Engineer: The target is an SRPBCC domain-containing protein from Marinobacter.

Target sequence: MSTPDVEVGIDIDAGAEVVWKILSDFEHWDDWHGPGIEIKKNDERPEKLIFRAGPLPVTINLFGVKVVDGKSIEWTGALPLSRSLLHGKRKLILEETSKGSCRFTQKESFFGLVSPLFRKKLSALYQKNYSQFNENMKSIAESQSNQ

Starting minibinder: GKLQMLMQMLQVPHFMIYVLESDADDDDDDDDDDDDDEEDKELKRRQKAMLPFLQPAFRIVLRAAIAAAQ

A model of the two together, with the target as the first chain:
Amino acid sequence: MSTPDVEVGIDIDAGAEVVWKILSDFEHWDDWHGPGIEIKKNDERPEKLIFRAGPLPVTINLFGVKVVDGKSIEWTGALPLSRSLLHGKRKLILEETSKGSCRFTQKESFFGLVSPLFRKKLSALYQKNYSQFNENMKSIAESQSNQ
Amino acid sequence: GKLQMLMQMLQVPHFMIYVLESDADDDDDDDDDDDDDEEDKELKRRQKAMLPFLQPAFRIVLRAAIAAAQ
Repeated sequence: MSTPDVEVGIDIDAGAEVVWKILSDFEHWDDWHGPGIEIKKNDERPEKLIFRAGPLPVTINLFGVKVVDGKSIEWTGALPLSRSLLHGKRKLILEETSKGSCRFTQKESFFGLVSPLFRKKLSALYQKNYSQFNENMKSIAESQSNQ
Repeated sequence: GKLQMLMQMLQVPHFMIYVLESDADDDDDDDDDDDDDEEDKELKRRQKAMLPFLQPAFRIVLRAAIAAAQ
């Protein structure tokens, strides 16, 4: 993967399998991830994210969802009917650093005809949202490991 | 349905306006992001030039959605 537009990571004092169970349980993302992002599951895989753009939510359709068990999740996200105009390729990466510890990293890059116009502002928005996502993941995973 | 399609179409200009009006890229700005002032100024001009097209597009789709909801 080339240099991403967004890259945020966090060290978590919990086993990789604890973090993976939380991360791959898409149905319960709403219980812990930060404001402005929800995931709505359809059938067996995630189909949509709900992004709260101020007072109105927007739906981000997910394409090409790929899950490498215990290691990574990736997808392409786009607003309805606008994939060629603007889309993001996101990868969530989990790496064991030592027994009982791991590093969780999110990467995203923006593509499409108008992406240069939006890239700087999208990168800043997503860096804030994904950093909060990472803090929430760390908090819940470490809480479950202390039990 | 027709209302659901119109609500989906509304999201594109709404999201674009929301992103362009965002100040999230100002949080890490301590006045020395201006190393390429001319390129940054041109980007902001293009962003401002896009808003007069996005706002009417948003309103047109919104009116269609309201009519479809009645």

Analyst: All structures and outcomes here are computed predictions, judged where the two proteins meet, rather than measurements.

Engineer: What happens when the binder takes F15M, M16S and L43G?

Analyst: Computed binding goes down against the starting design, our reference. The binder's F15 sits among the target's F51, V58, L79 and L122, while M16 and L43 cover the target's F118 and L117. The mutant cannot be placed reliably. Losing a ring and shortening two hydrophobic side chains probably leaves this greasy surface poorly covered.

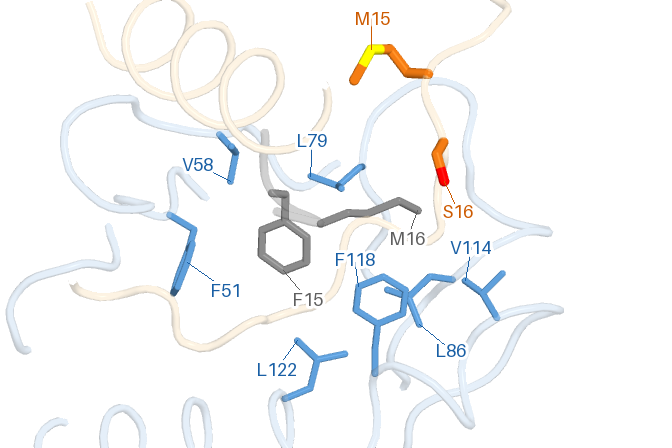
F15M and M16S on the reference pose near target F51, V58, L79 and F118, with old side chains gray, new ones orange and target residues blue. In every panel, a dashed line is a polar contact in that particular model; the text goes by what most predictions agree on, which may be fewer bonds.

Engineer: And D25E, in the binder's loop?

Analyst: It is predicted to be tolerated, with about the same binding. D25 rests against target K120 and forms a salt bridge with K121. The longer glutamate pairs with both lysines, and binder L43 also meets K120, but the added contacts bring no clear benefit. The reference stays.

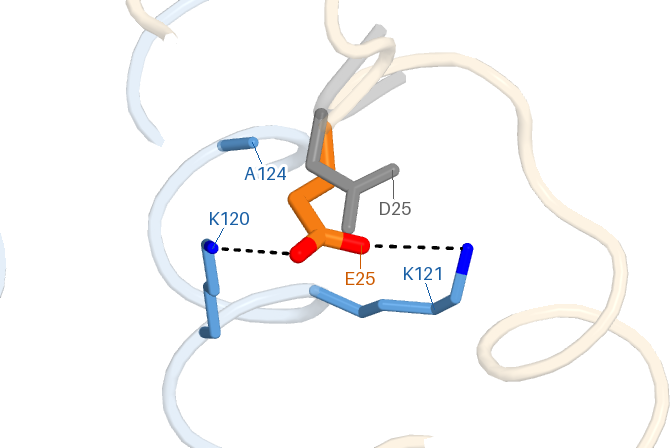
D25E beside target K120, K121 and A124.

Engineer: How about Q11M, F15V and L20A, all in the first helix?

Analyst: Predicted affinity falls sharply, and the binding mode becomes uncertain. Binder Q11 lies on target V58 and hydrogen-bonds to the backbone of T59, which methionine's side chain cannot mimic. Valine and alanine also offer less bulk where binder F15 meets its hydrophobic partners and L20 touches target F118. Any of these could contribute.

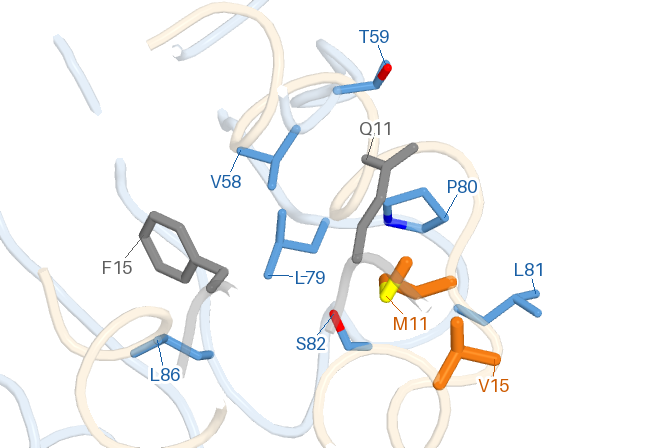
F15V and Q11M on the reference pose near target V58, T59 and L79.

Engineer: What do Y18L, D25E and Q47H do together?

Analyst: They are predicted to be damaging, with no dependable pose. Binder Y18 lies across target F51, A53 and G54, and binder Q47 hydrogen-bonds to the backbone of target L117. Since D25E alone is tolerated, suspicion falls on losing the flat tyrosine ring or the glutamine's flexible amide.

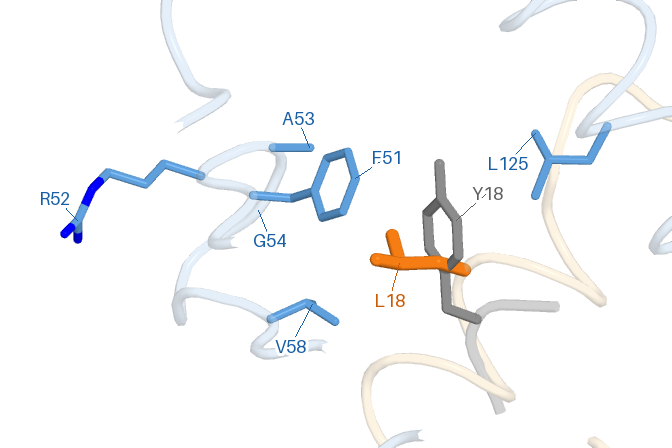
Y18L near target F51, A53 and G54.

Engineer: What about H14Y, D27P and L62R?

Analyst: Computed binding drops. Binder H14 rests on target A53 and L56 and hydrogen-bonds to their backbones. Binder D27 only grazes target K128, and L62 has no stable partner. The mutant's position is unresolved, so the contacts cannot separate an interface problem from a change in the binder's own shape.

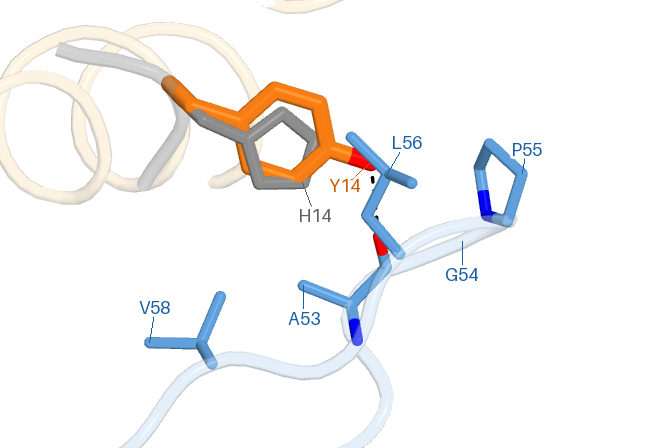
H14Y near target A53, L56 and V58.

Engineer: Suppose the binder gets F15A, D25T and M50K.

Analyst: That is predicted to be severely damaging, and no trustworthy complex emerges. Alanine removes the binder's F15 ring, threonine removes the charge that pairs with target K121, and lysine brings a charge where binder M50 covers target L117 and F118. Both hydrophobic sites plausibly suffer.

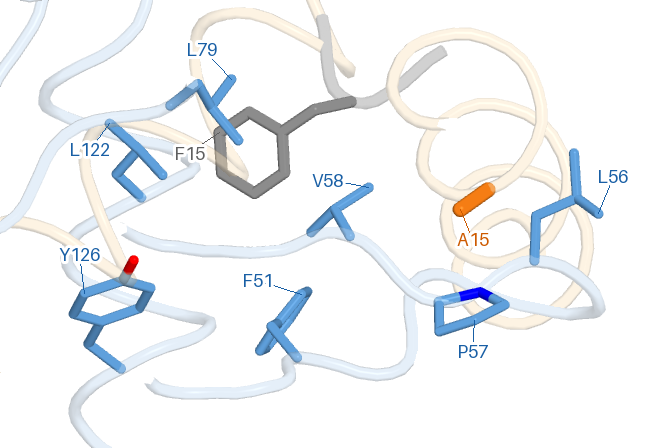
F15A on the reference pose near target F51, V58, L79 and L122.

Engineer: What comes of Q11Y, M16Y and L20M?

Analyst: Predicted affinity falls steeply, leaving the docking in doubt. Tyrosine replaces the binder amide that reaches target T59, and binder positions 16 and 20, both against target F118, change shape. Rigid rings may crowd sites that suit flexible chains, though no substitution is isolated.

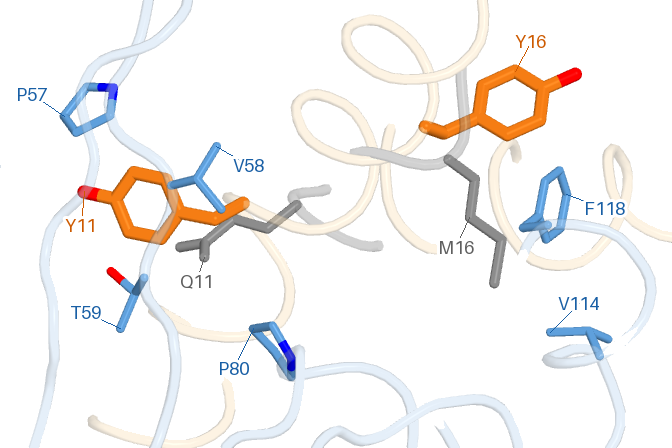
Q11Y and M16Y near target V58, T59 and F118.

Engineer: And Q11A, L20Q and D27E?

Analyst: Computed binding goes down a long way, without a convincing pose. Alanine cannot supply binder Q11's side-chain hydrogen bond, and glutamine makes binder L20's contact with target F118 polar. Those seem likelier causes than lengthening the binder's peripheral D27.

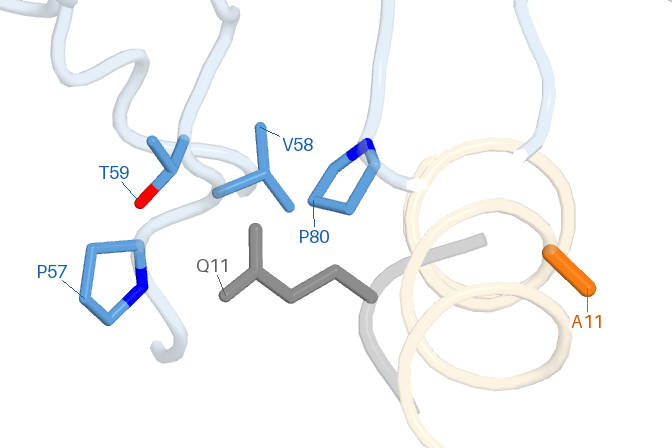
Q11A on the reference pose near target V58 and T59.

Engineer: How does a mutant with H14R, F15M and S22Q fare?

Analyst: Its predicted affinity falls, and its placement is unclear. Binder positions 14 and 15 both lose rings that lie against nonpolar target residues. Binder S22 touches target L125 and hydrogen-bonds to K121 through its own backbone, a bond glutamine could keep only if the loop holds its shape.

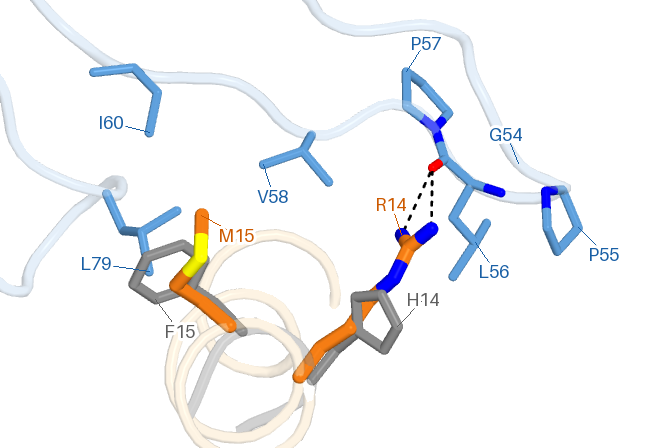
F15M and H14R near target L56, V58 and L79.

Engineer: What about Q11L, F15P and V19H?

Analyst: The combination is predicted to be highly damaging, with no credible arrangement on the target. Proline removes the binder's F15 ring and may distort the helix. Leucine lacks Q11's amide, and histidine puts a polar ring where binder V19 nestles among target F118, K121, L122 and L125. The starting design remains the reference.

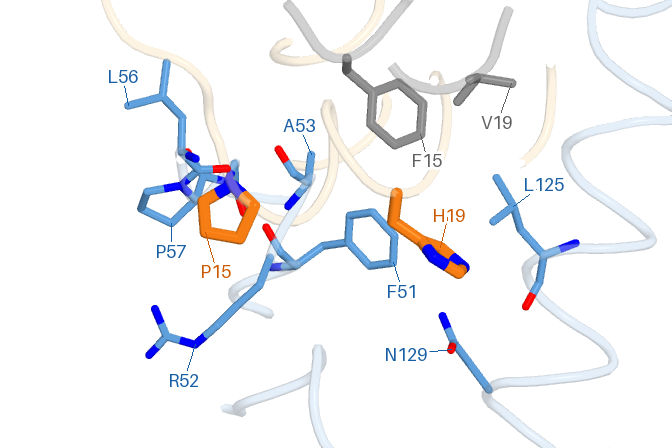
F15P and V19H on the reference pose near target F51, V58 and L125.

Engineer: What happens with D23P, D25G and M50F?

Analyst: Computed binding goes up, and this mutant becomes the reference. In the second helix, binder F50 keeps methionine's partners, target L117 and F118, and its ring may cover them more fully. In the loop, P23 brushes target K121, where D23 has no lasting contact. G25 gives up the salt bridge and only skims target K120 and A124, while binder L43 gains contact with K120. A reshaped loop could matter as much as the ring, but the position 25 salt bridge appears dispensable here.

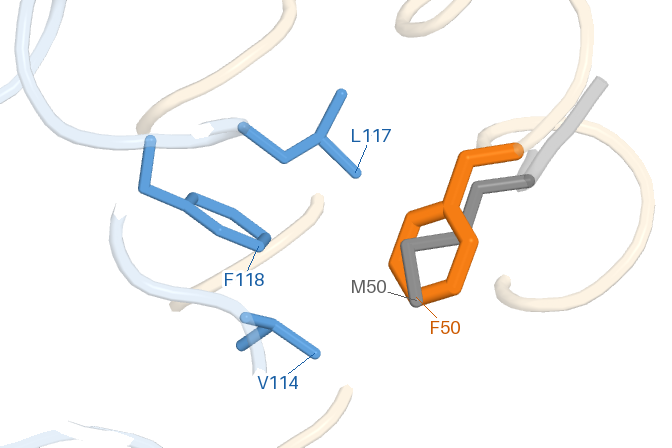
M50F near target V114, L117 and F118.

Engineer: On that reference, what do M5F, H14Y and P52A do?

Analyst: Predicted affinity rises, so all three carry forward. Binder Y14 keeps histidine's hydrogen bond to the backbone of target A53 and its packing on A53 and L56, and now reaches V58. Binder F5 lightly touches target L81, where methionine has no steady partner, and position 52 stays off the interface. The gain comes despite binder V12 losing target L79 and binder L43 losing K120.

The larger ring at 14 may help, but H14Y also appears in the earlier mutant with D27P and L62R, where computed binding drops. Its companions or the background evidently matter.

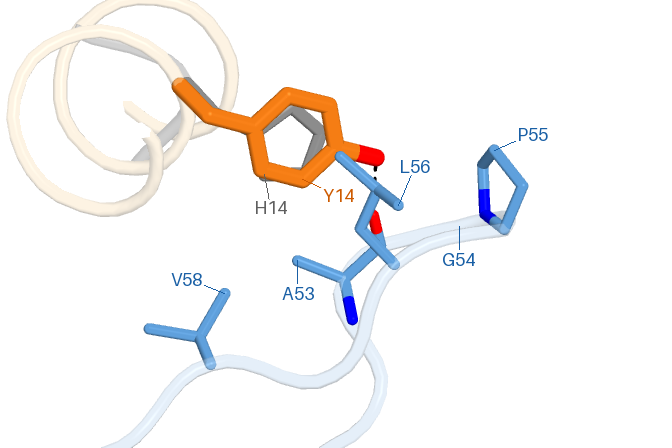
H14Y beside target A53, L56 and V58.

Engineer: And D35G by itself?

Analyst: It is predicted to be tolerated, leaving binding essentially level. Neither aspartate nor glycine at this spot in the binder's acidic loop holds on to the target. The reference is unchanged.

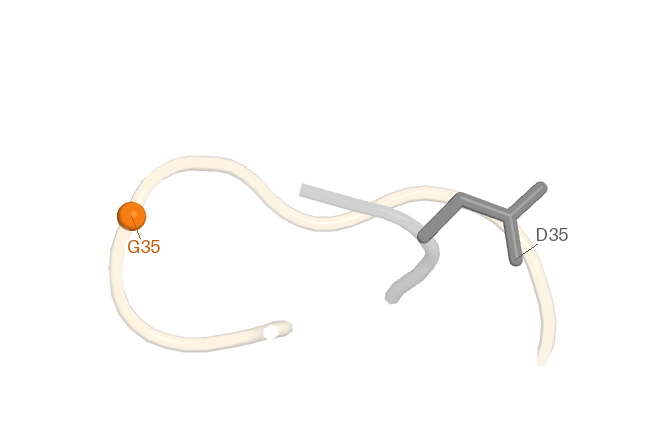
D35G, with the old binder overlaid on the new pose and no target residue close enough to draw.

Engineer: What about M9V, M16L and P23W?

Analyst: Computed binding goes down sharply, and the pose cannot be trusted. Binder M16 lies against target F118, while M9 and P23 make only glancing contact with target L81 and K121. Branched side chains may fit less well than methionine, or tryptophan may alter the loop, but the contacts do not settle it.

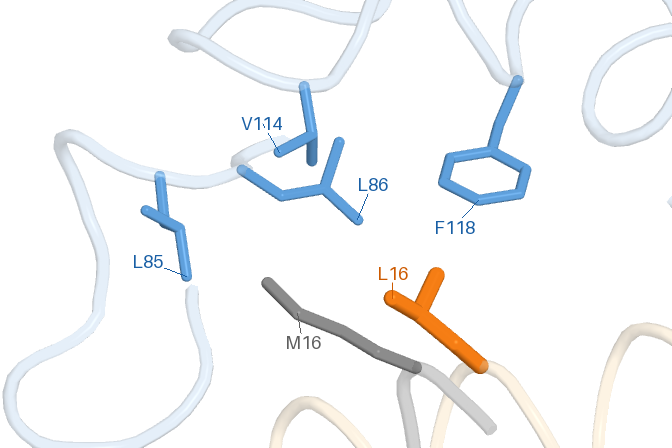
M16L near target L86, V114 and F118.

Engineer: What does P56A do, in the binder's second helix?

Analyst: It is predicted to be advantageous and joins the reference. Neither residue has a steady target contact, yet binder V12 regains target L79 and binder M16 picks up target L86. Alanine restores the backbone NH that proline lacks, so a more regular second helix may help seat the first.

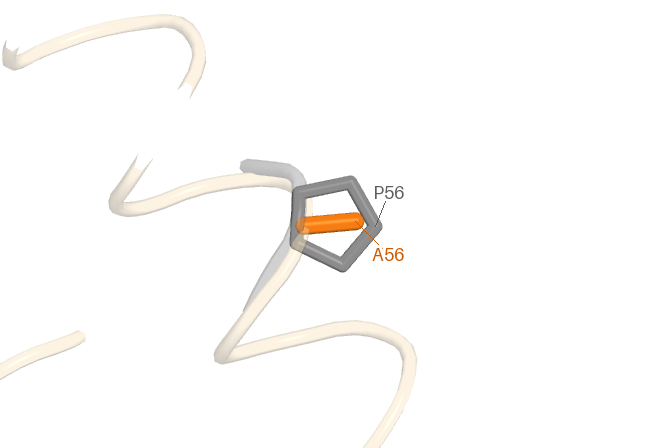
P56A, with no target residue close enough to draw.

Engineer: And V12P, L43K and Q47K?

Analyst: Predicted affinity falls heavily, and the binder shifts on the target. P12 meets target Y126 in place of valine's partners, L79 and S82. Both new lysines leave target L117, giving up L43's packing and Q47's hydrogen bond. Binder A24 also loses target L125, and binder D26 loses its salt bridge with target K121. Proline may bend the helix, and the lysines may be repelled by target K120 and K121. The reference stays.

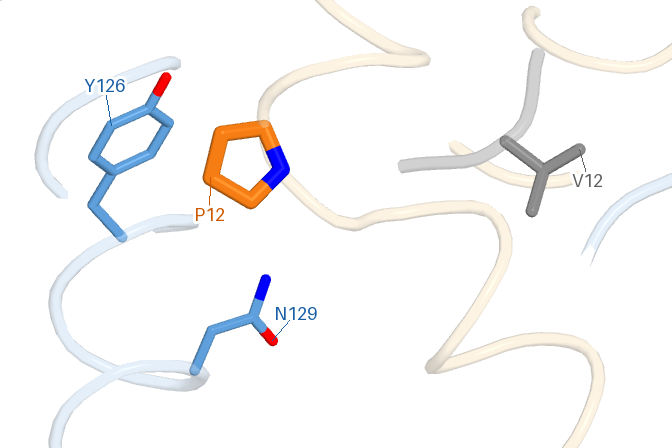
V12P near target Y126 and N129, with the old binder overlaid on the new pose.

Engineer: Which design comes out best overall?

Analyst: The one carrying M5F, H14Y, D23P, D25G, M50F, P52A and P56A. Its predicted binding is far stronger than the starting design's, and its interface is modelled with confidence.

Final sequence: GKLQFLMQMLQVPYFMIYVLESPAGDDDDDDDDDDDDEEDKELKRRQKAFLAFLQAAFRIVLRAAIAAAQ

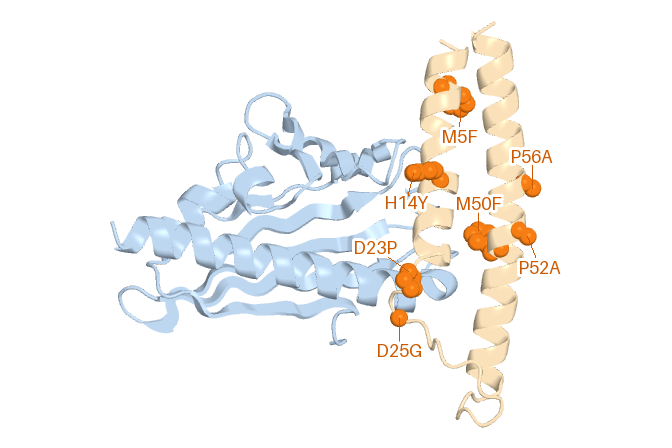
The final complex, with the target pale blue, the binder pale orange and side chains that differ from the start as orange spheres.

Engineer: What does this target want from a binder?

Analyst: The predictions favor a hydrophobic first-helix face rich in aromatic rings. Binder F15 sits against target F51, V58, L79 and L122, flanked by Y14 and Y18 near target A53, with V12 on target L79 and F5 on L81. The target's L117 and F118 suit nonpolar cover from binder M16, V19, L20, L43 and F50.

At the edges, the favored design uses binder Q11 and Q47 to hydrogen-bond to target T59 and L117. Its loop meets target K120 and K121 through the backbones of G25 and S22 and the charge of D26. Away from the interface, alanine is favored over proline at binder position 56.

The predictions argue against replacing binder F15 or Q11, adding prolines at 12 or 15, and putting polar or charged side chains on the nonpolar contacts. Those warnings all come from combined substitutions, so each position's share remains uncertain.